# A minibinder for a 2'-5' RNA ligase family protein

A surface that mixes charged, aliphatic and aromatic groups poses a double problem: a binder must cover the nonpolar patches while compensating the polar groups for the water they lose. Here the surface belongs to a 2'-5' RNA ligase family protein from Vagococcus, and the binder is a helical miniprotein of 64 residues. All structures and effects on binding come from a model, with nothing measured at the bench.

Target sequence: MIILKRSLLWLPEFVEDEKVQQLRLHYDPLGSKIGPHLTFVFPFESPLTNEAIIGHMAHVLETVQPFEVVFSGVTGDWPSGYLYLNVKKGNDQLIALHDQLYQGLLSPYLWRECHYLPHITLGKTDDYEVFQEVLAKTQQWQPSYTINLQSIVLETIAEDQSSVIEYVHYLGDPC

Starting binder: MFDYDAAERFARERYRNKEITSIEEAFEQVVEKFGYDPRIIKVLFELAKDNPELMAEYHDYKMR

Structure prediction before any mutation:
Amino acid sequence: MIILKRSLLWLPEFVEDEKVQQLRLHYDPLGSKIGPHLTFVFPFESPLTNEAIIGHMAHVLETVQPFEVVFSGVTGDWPSGYLYLNVKKGNDQLIALHDQLYQGLLSPYLWRECHYLPHITLGKTDDYEVFQEVLAKTQQWQPSYTINLQSIVLETIAEDQSSVIEYVHYLGDPC
Amino acid sequence: MFDYDAAERFARERYRNKEITSIEEAFEQVVEKFGYDPRIIKVLFELAKDNPELMAEYHDYKMR
Repeated sequence: MIILKRSLLWLPEFVEDEKVQQLRLHYDPLGSKIGPHLTFVFPFESPLTNEAIIGHMAHVLETVQPFEVVFSGVTGDWPSGYLYLNVKKGNDQLIALHDQLYQGLLSPYLWRECHYLPHITLGKTDDYEVFQEVLAKTQQWQPSYTINLQSIVLETIAEDQSSVIEYVHYLGDPC
Repeated sequence: MFDYDAAERFARERYRNKEITSIEEAFEQVVEKFGYDPRIIKVLFELAKDNPELMAEYHDYKMR
């Protein structure tokens, strides 16, 4: 039995000199392992086949159309040390997709003890002074990005935390 | 049939005896002893809930 660690996520397309990825490369341990991303289904270990998960995605997303998302505002959580770029527009639609993707096949993996807030992780640190430094930088920066959600990705997470893209589902495509 | 209570007791005992030292080790040993079940994530949460250093690791283990 082969057990793989997977997630379902969005990889928003930022411009190449984007401050989001520049911050992540400096402050996020995952910065060099995966680009900026918003997670719908959090990492889960499962013997489910890629074919089964892909079929589930195709079924859930069959009637879902692309929509506009605005990323704006940076907050953090201490003592966990996570720093987030938040969502302002499209938030309810992203939450609905999260809920829908966790129906049926993936419902055993839903972690109900964790509140879902759509976001992009900018960093993770155990050092409170670094945490405060990043918050100050991002308050002066005042990020705002409008990006259409056009696809949702199935990834396998390797032991070194790197991302292996297994499947890309494009929203709005005719079946 | 997955015995959730037995798996939880097993993981707690091994952690106490330092035979499990991480969330990843806990997952591996529970799968080896009891077989795979989606409810193993709940076993890992219960182990982490009483052990602050594991709780931090559990969050990182689950976060992407």

Each candidate carries mutations made to the incumbent, the best binder so far, and is compared with it.

## 1. Y36W and K62I

The first candidate combines Y36W, in a loop, with K62I, in helix 4, and underperforms badly in silico. Tyr36 normally lies against the target's Met1, Ile3, Glu45, Ser46 and Pro47, hydrogen bonding to Tyr109 and the Glu45 backbone. Lys62 rests on the target's Trp111. Tryptophan is bulkier than tyrosine and has no hydroxyl, so it may fit poorly, but the model finds no reliable pose to inspect.

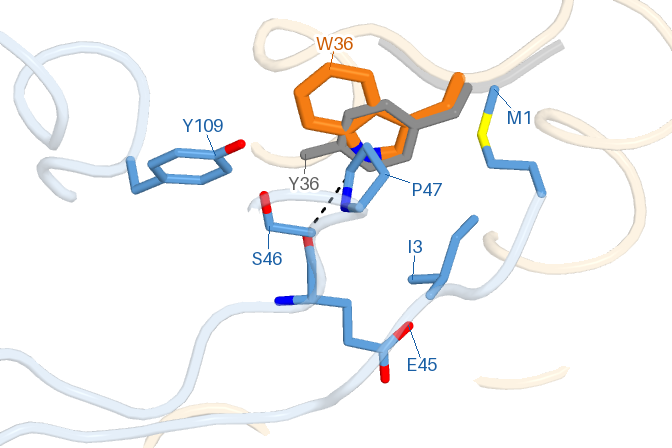
Y36W beside the target's Met1, Ile3, Glu45 and Tyr109, with the old side chain gray, the new one orange and target residues blue. Here and below, any dashes link polar atoms that lie close in one sampled model; the discussion ignores those that don't recur across predictions.

## 2. H59K and M63D

H59K in helix 4, paired with M63D in the C-terminal tail, is predicted to be harmful. His59 has no lasting contact to lose, whereas Met63 packs against the target's Tyr82. A short carboxylate is probably a poor substitute for methionine beside that ring, although the candidate's placement is too uncertain to tell.

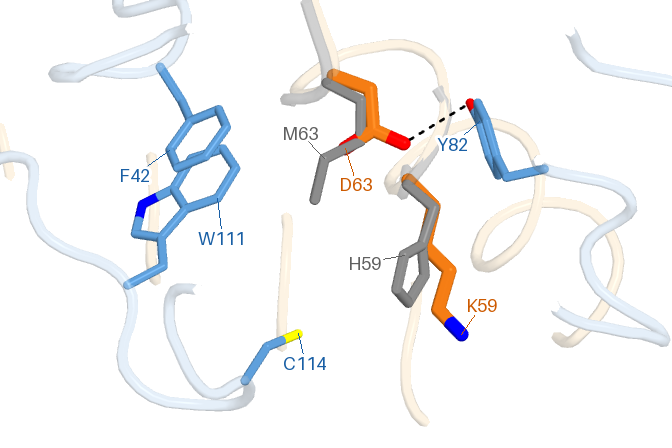
M63D and H59K with the target's Phe42, Tyr82, Trp111 and Cys114.

## 3. Y36W and R64K

With Y36W joined to R64K at the C-terminus, the candidate falls far behind in silico. Arg64 packs against the target's Ile34, Pro43 and Ile157, forms a salt bridge with Glu155 and hydrogen bonds to the Gln161 backbone, while its own backbone bonds to Thr39. Lysine keeps the charge but lacks the flat guanidinium group and its several donors. No dependable pose emerges, and Trp36 could equally be responsible.

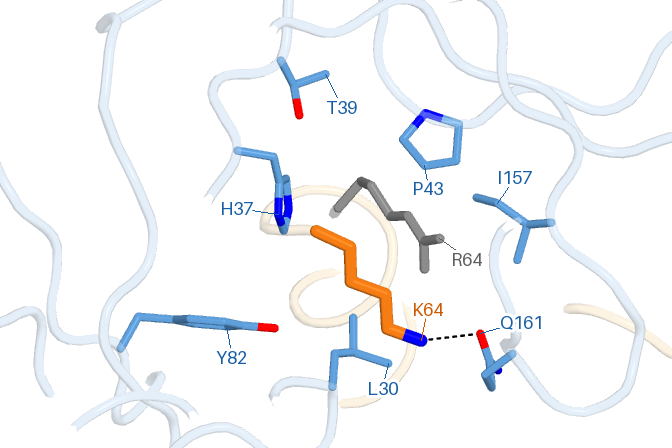
R64K amid the target's Leu30, His37, Thr39, Pro43, Ile157 and Gln161.

## 4. I41F and H59M

Introducing I41F in helix 3 and H59M in helix 4 yields a candidate that outperforms the starting binder in silico. Neither original residue holds a steady contact. Now Phe41 reaches the target's Glu45 and Tyr109, and Met59 lies against its Trp111. Added nonpolar packing is the likely benefit, though the credit cannot be divided. Both mutations pass into the new incumbent.

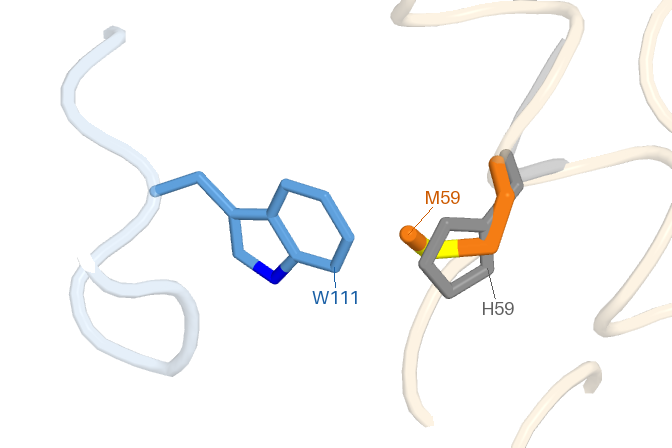
H59M next to the target's Trp111.

## 5. F27Y and R64Q

F27Y, in helix 2, and R64Q are together predicted to be very harmful. Phe27 packs against the target's Glu45, and tyrosine adds a hydroxyl that would need a partner or access to water. Glutamine can donate hydrogen bonds but cannot replace the salt bridge from Arg64 to the target's Glu155. These remain conjectures, since the model cannot settle on a binding mode.

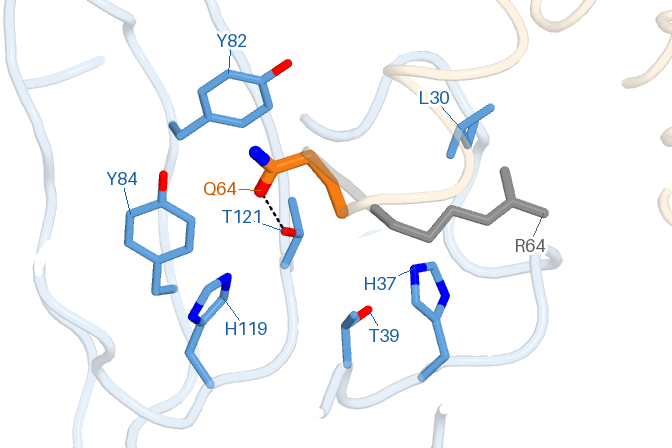
R64Q with the target's Leu30, His37, Thr39, Tyr82 and Tyr84.

## 6. V31W and F41I

This candidate makes V31W in helix 2, restores isoleucine through F41I, and underperforms by a wide margin in silico. Trp31 packs against the target's Ile3, which valine only grazes, and the binder's Lys62 and Met63 pick up the target's Trp111 and Tyr84, respectively. Ile41, however, gives up the packing on the target's Glu45 and Tyr109. That suggests the phenylalanine is useful, though the bulk of Trp31 may carry its own cost.

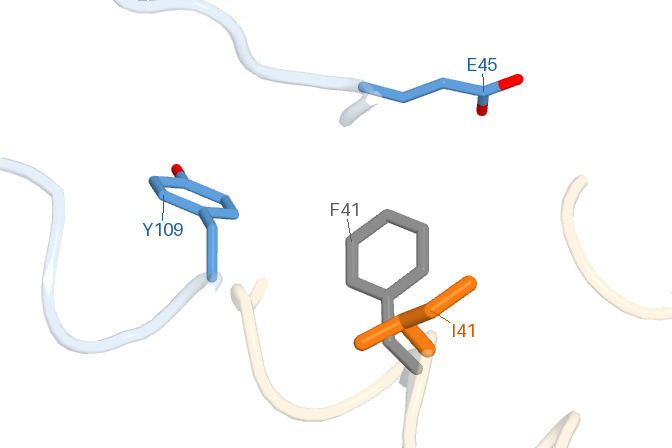
F41I near the target's Glu45 and Tyr109.

## 7. Y36S and F41K

The pairing of Y36S with F41K is predicted to do severe harm. Both original rings meet the target's Glu45 and Tyr109. Serine retains a hydroxyl but is presumably too short to bond or pack as Tyr36 does, and lysine trades a rigid face for a flexible, charged chain. The model offers no trustworthy complex.

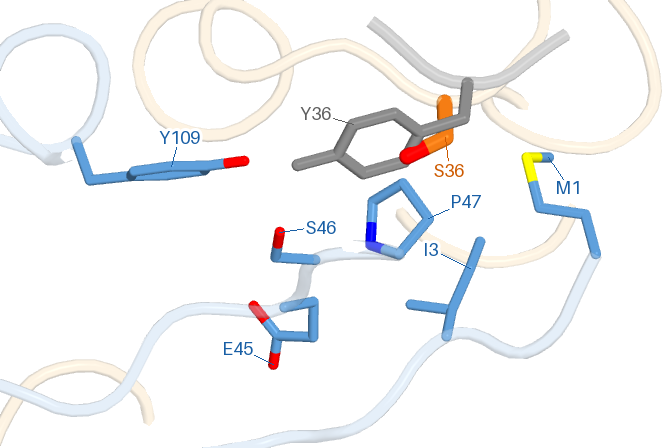
Y36S alongside the target's Met1, Ile3, Glu45, Ser46, Pro47 and Tyr109.

## 8. Y36T and R64F

When Y36T accompanies R64F, the candidate again underperforms heavily in silico. Threonine covers little of the space that Tyr36 fills near the target's Met1, Ile3 and Pro47. Phenylalanine might suit the target's Pro43 and Ile157, but offers its Glu155 neither a charge nor a donor. Either deficit could explain the lack of a well-defined pose.

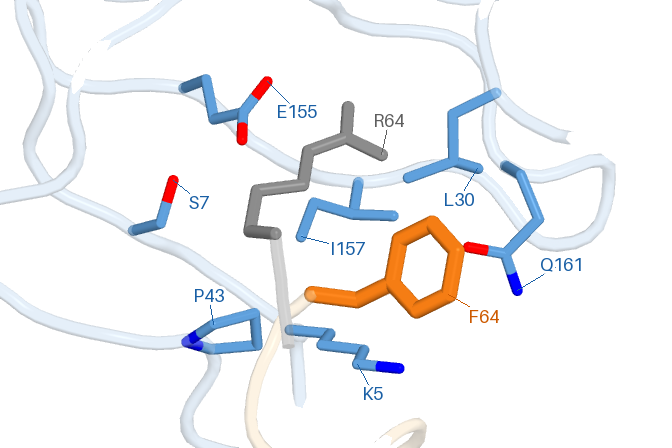
R64F, laid onto the incumbent's pose, with the target's Leu30, Pro43, Glu155, Ile157 and Gln161.

## 9. K42I and Y61F

K42I in helix 3 and Y61F in helix 4 are jointly predicted to be highly harmful. Lys42 only brushes the target's Glu113, and isoleucine makes no steady contact. Phe61 still packs against the target's Glu45 but cannot hydrogen bond to it as tyrosine does, and a new contact from the binder's Lys62 to the target's Trp111 does not compensate. Covering a carboxylate without satisfying it is a plausible cost, as is removing a positive charge near another.

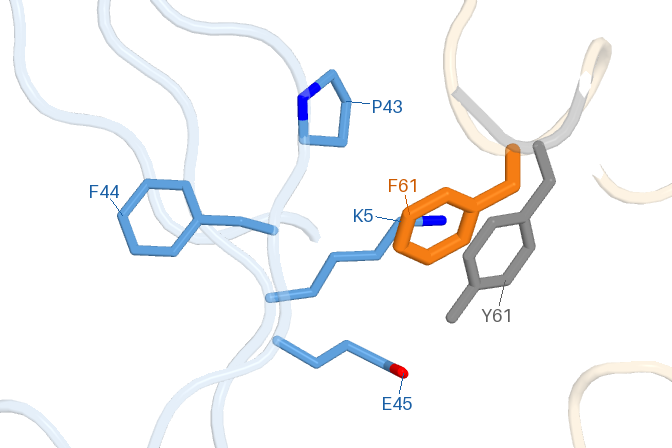
Y61F beside the target's Lys5, Pro43, Phe44 and Glu45.

## 10. F41L and D60Q

The candidate bearing F41L and, in helix 4, D60Q underperforms in silico. Leu41 keeps the target's Tyr109 and exchanges its Glu45 for Phe44. Gln60 loses aspartate's hydrogen bond to the target's Tyr82, perhaps because a longer, neutral side chain is a poorer acceptor here. Elsewhere the binder's Tyr61 gains packing on the target's Lys5, but the binder's Glu24 approaches the target's Glu159, a potential repulsion.

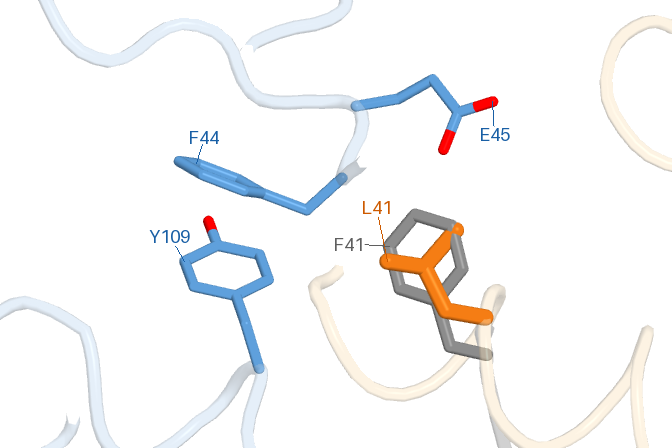
F41L with the target's Phe44, Glu45 and Tyr109.

## 11. P38D and D60Q

Combining P38D, in helix 3, with D60Q is predicted to cause substantial harm. Pro38 fits against the target's Pro108 and Tyr109, whereas aspartate retains only Pro108. Gln60 again fails to bond to the target's Tyr82. The binder's Met55 and Tyr58 gain contacts with the target's Trp111, but its Tyr36 and Phe41 both lose hold of the target's Glu45. The proline may therefore help to seat its neighbours.

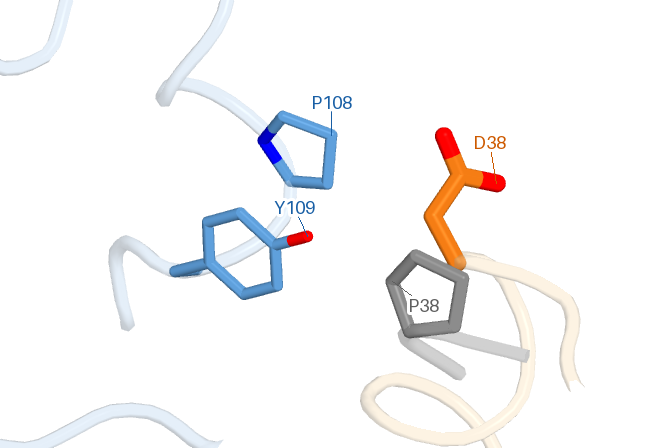
P38D facing the target's Pro108 and Tyr109.

## 12. Y61G and R64K

Y61G together with R64K leaves the candidate far below the incumbent in silico. Glycine gives up both the packing and the hydrogen bond to the target's Glu45. Lys64 touches the target's Leu30 in place of arginine's whole network, including the Glu155 salt bridge. The binder shifts, and its Lys62 loses a hydrogen bond to the backbone of the target's Pro43. Positive charge alone seems insufficient at position 64, although the glycine confounds the comparison.

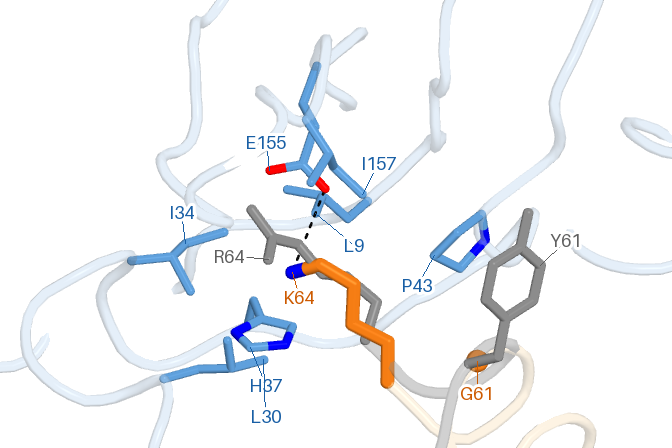
R64K and Y61G with the target's Leu30, Ile34, His37, Pro43, Glu155 and Ile157.

## 13. P38G and R64Y

P38G and R64Y, made together, are predicted to be strongly harmful. Tyr64 packs widely, against the target's Leu9, Leu30, His37, Pro43, Glu155 and Ile157, and hydrogen bonds to Glu155, but the salt bridge and the Gln161 bond are gone. Gly38 scarcely reaches the target's Pro108 and leaves Tyr109 altogether. The binder's Met63 gains contacts while its Tyr36 and Lys62 lose some. Broad packing apparently cannot offset the combined loss of proline and arginine.

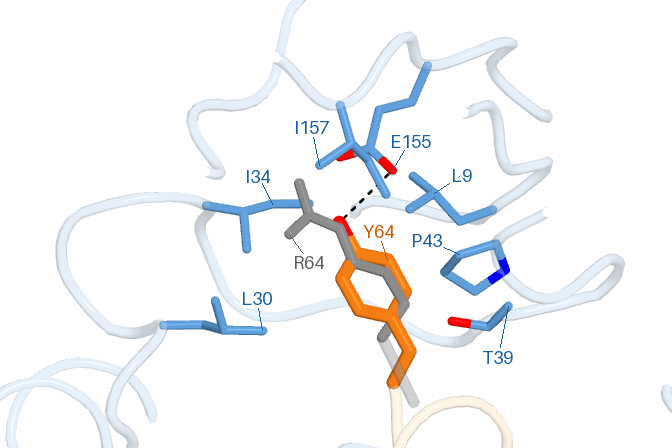
R64Y among the target's Leu9, Leu30, Thr39, Pro43, Glu155 and Ile157.

## 14. Y58F and K62A

Two helix 4 mutations, Y58F and K62A, give a candidate that outperforms the incumbent in silico. Phe58 keeps tyrosine's packing on the target's Trp111. Ala62 surrenders the hydrogen bond to the backbone of the target's Pro43 and only skims its Phe42, Pro43 and Trp111.

Other contacts rearrange. Phe41 moves from the target's Glu45 and Tyr109 to Trp111, Lys42 forms a salt bridge with the target's Glu113, Tyr61 packs on the target's Lys5, and Met63 leaves the target's Tyr82. Trimming the two side chains may let the binder settle more comfortably around the indole. Both mutations are retained.

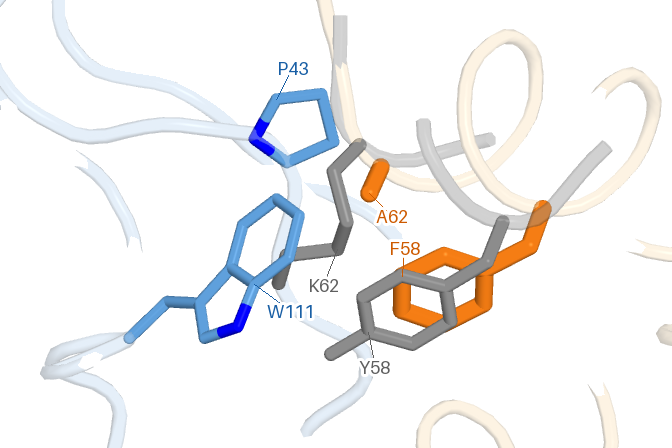
K62A and Y58F near the target's Pro43 and Trp111.

## 15. A62L and R64H

A62L with R64H underperforms markedly in silico. Leu62 packs more fully on the target's Trp111 than alanine does. His64 keeps the target's Pro43 and Ile157 and adds Leu30, but meets Glu155 with only a hydrogen bond and misses Gln161. The binder's Tyr61 loses its backbone bond to the target's Lys5, and its Met63 trades the target's Phe42 for Tyr82. Crowding at position 62, the lost salt bridge, or both may be responsible.

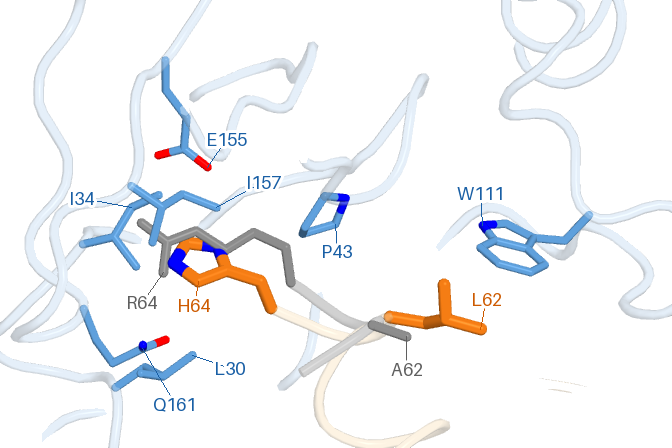
R64H and A62L with the target's Leu30, Pro43, Trp111, Glu155 and Ile157.

## 16. E28K and F45Y

E28K in helix 2 and F45Y in helix 3 are predicted to be helpful as a pair. Tyr45 preserves the packing on the target's Trp111 and Glu113 and adds a hydrogen bond to Glu113, whose salt bridge with the binder's Lys42 lapses. The binder's Val31 and Met63 gain packing on the target's Ile3 and Tyr82, respectively. The new hydroxyl is the most visible explanation, yet residue 28, with no steady contact in either form, could act indirectly. The candidate becomes the incumbent.

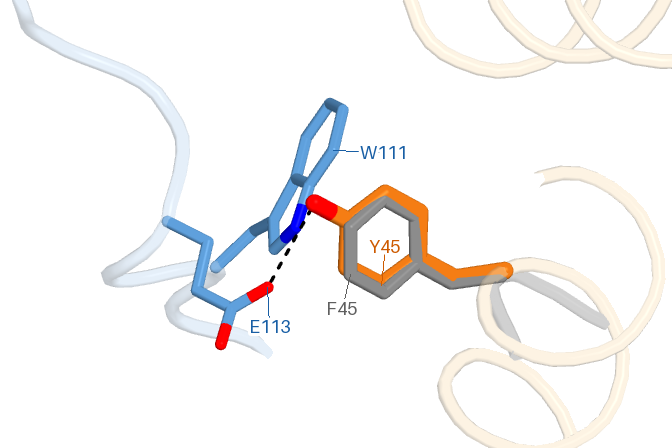
F45Y against the target's Trp111 and Glu113.

## 17. Y45L and M63Y

For Y45L plus M63Y, the prediction is one of considerable harm. Leu45 still meets the target's Trp111 but loses Glu113 entirely. Tyr63 keeps the target's Tyr82, exchanges Phe42 and Cys114 for Tyr84, and bonds through its backbone to Thr121. The binder's Asp60 loses a salt bridge to the target's Lys124, and its Tyr61 no longer packs on the target's Lys5, which suggests that the larger ring displaces the tail. Relief of a like-charge approach between the binder's Glu46 and the target's Glu113 is not enough.

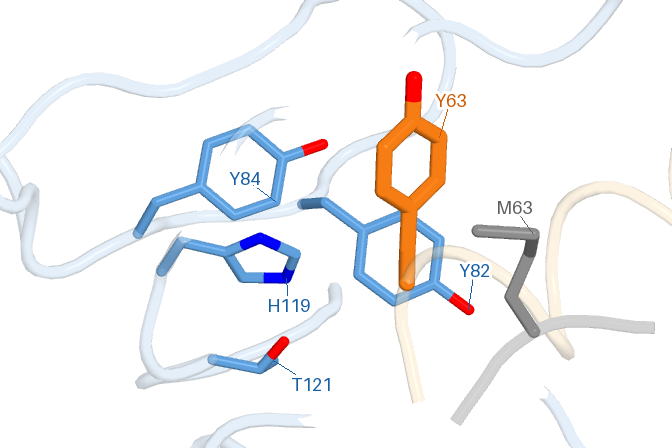
M63Y, with the old binder laid onto the new pose, near the target's Tyr82, Tyr84, His119 and Thr121.

## 18. Y36I and F58L

Replacing two aromatic residues through Y36I and F58L makes the candidate underperform sharply in silico. Leu58 still packs on the target's Trp111. Ile36 holds the target's Met1, Ile3 and Pro47, but loses Glu45, Ser46 and both hydrogen bonds. The binder's Phe27 and Val31 also release the target's Ile3, and its Tyr45 stops bonding to the target's Glu113. Hydrophobicity alone appears insufficient at position 36, though Leu58 may share the cost.

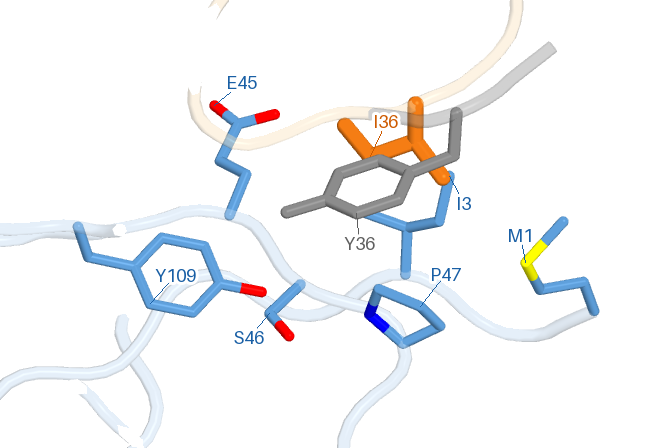
Y36I with the target's Met1, Ile3, Glu45, Ser46, Pro47 and Tyr109.

## The resulting binder

Candidate 16 is the best design, carrying E28K, I41F, F45Y, Y58F, H59M and K62A. It far outperforms the starting binder in silico, and its interface is predicted with confidence.

Final sequence: MFDYDAAERFARERYRNKEITSIEEAFKQVVEKFGYDPRIFKVLYELAKDNPELMAEFMDYAMR

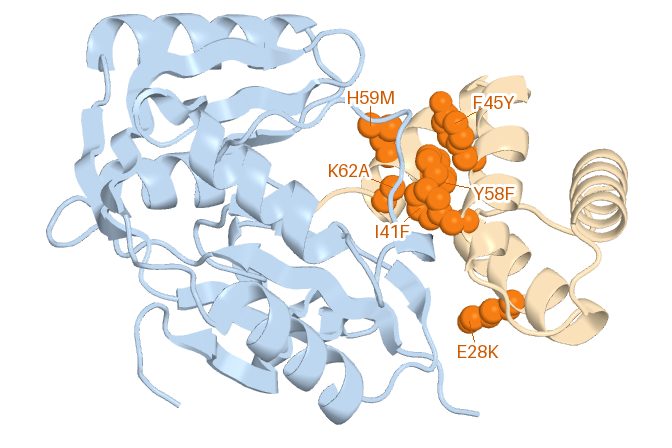
The final complex, with the target pale blue, the binder pale orange and the side chains that differ from the start as orange spheres.

## What the predictions favor at this site

Because the mutations come in pairs, individual preferences are inferences. The most consistent concern binder positions 36 and 64, where every candidate with a replacement fares far worse in silico. Position 36 favors tyrosine, which packs near the target's N-terminus and bonds to its Tyr109 and Glu45 backbone. Position 64 favors arginine, which combines packing, a salt bridge to the target's Glu155 and a bond to its Gln161 backbone.

Around the target's Trp111, the predictions favor aromatic rings at binder positions 41, 45 and 58, with a small alanine at 62. Met59 accompanies a gain but is not among the final steady contacts. Tyrosines at binder positions 45 and 61 both cover and hydrogen bond to the target's Glu113 and Glu45, respectively.

In support, the binder's Pro38 fits the target's Pro108 and Tyr109, and its Phe27 and Val31 cover the target's Ile3. Asp60 pairs with the target's Tyr82 and Lys124, while the flexible Met63 lies among the target's Phe42, Tyr82 and Cys114.

The predictions argue against removing a hydroxyl that satisfies a target carboxylate, placing a carboxylate at binder positions 38 or 63, and adding bulk at 31, 62 or 63 merely to gain contact. Even replacements that preserve charge or aromatic character deserve caution when they give up a specific polar bond.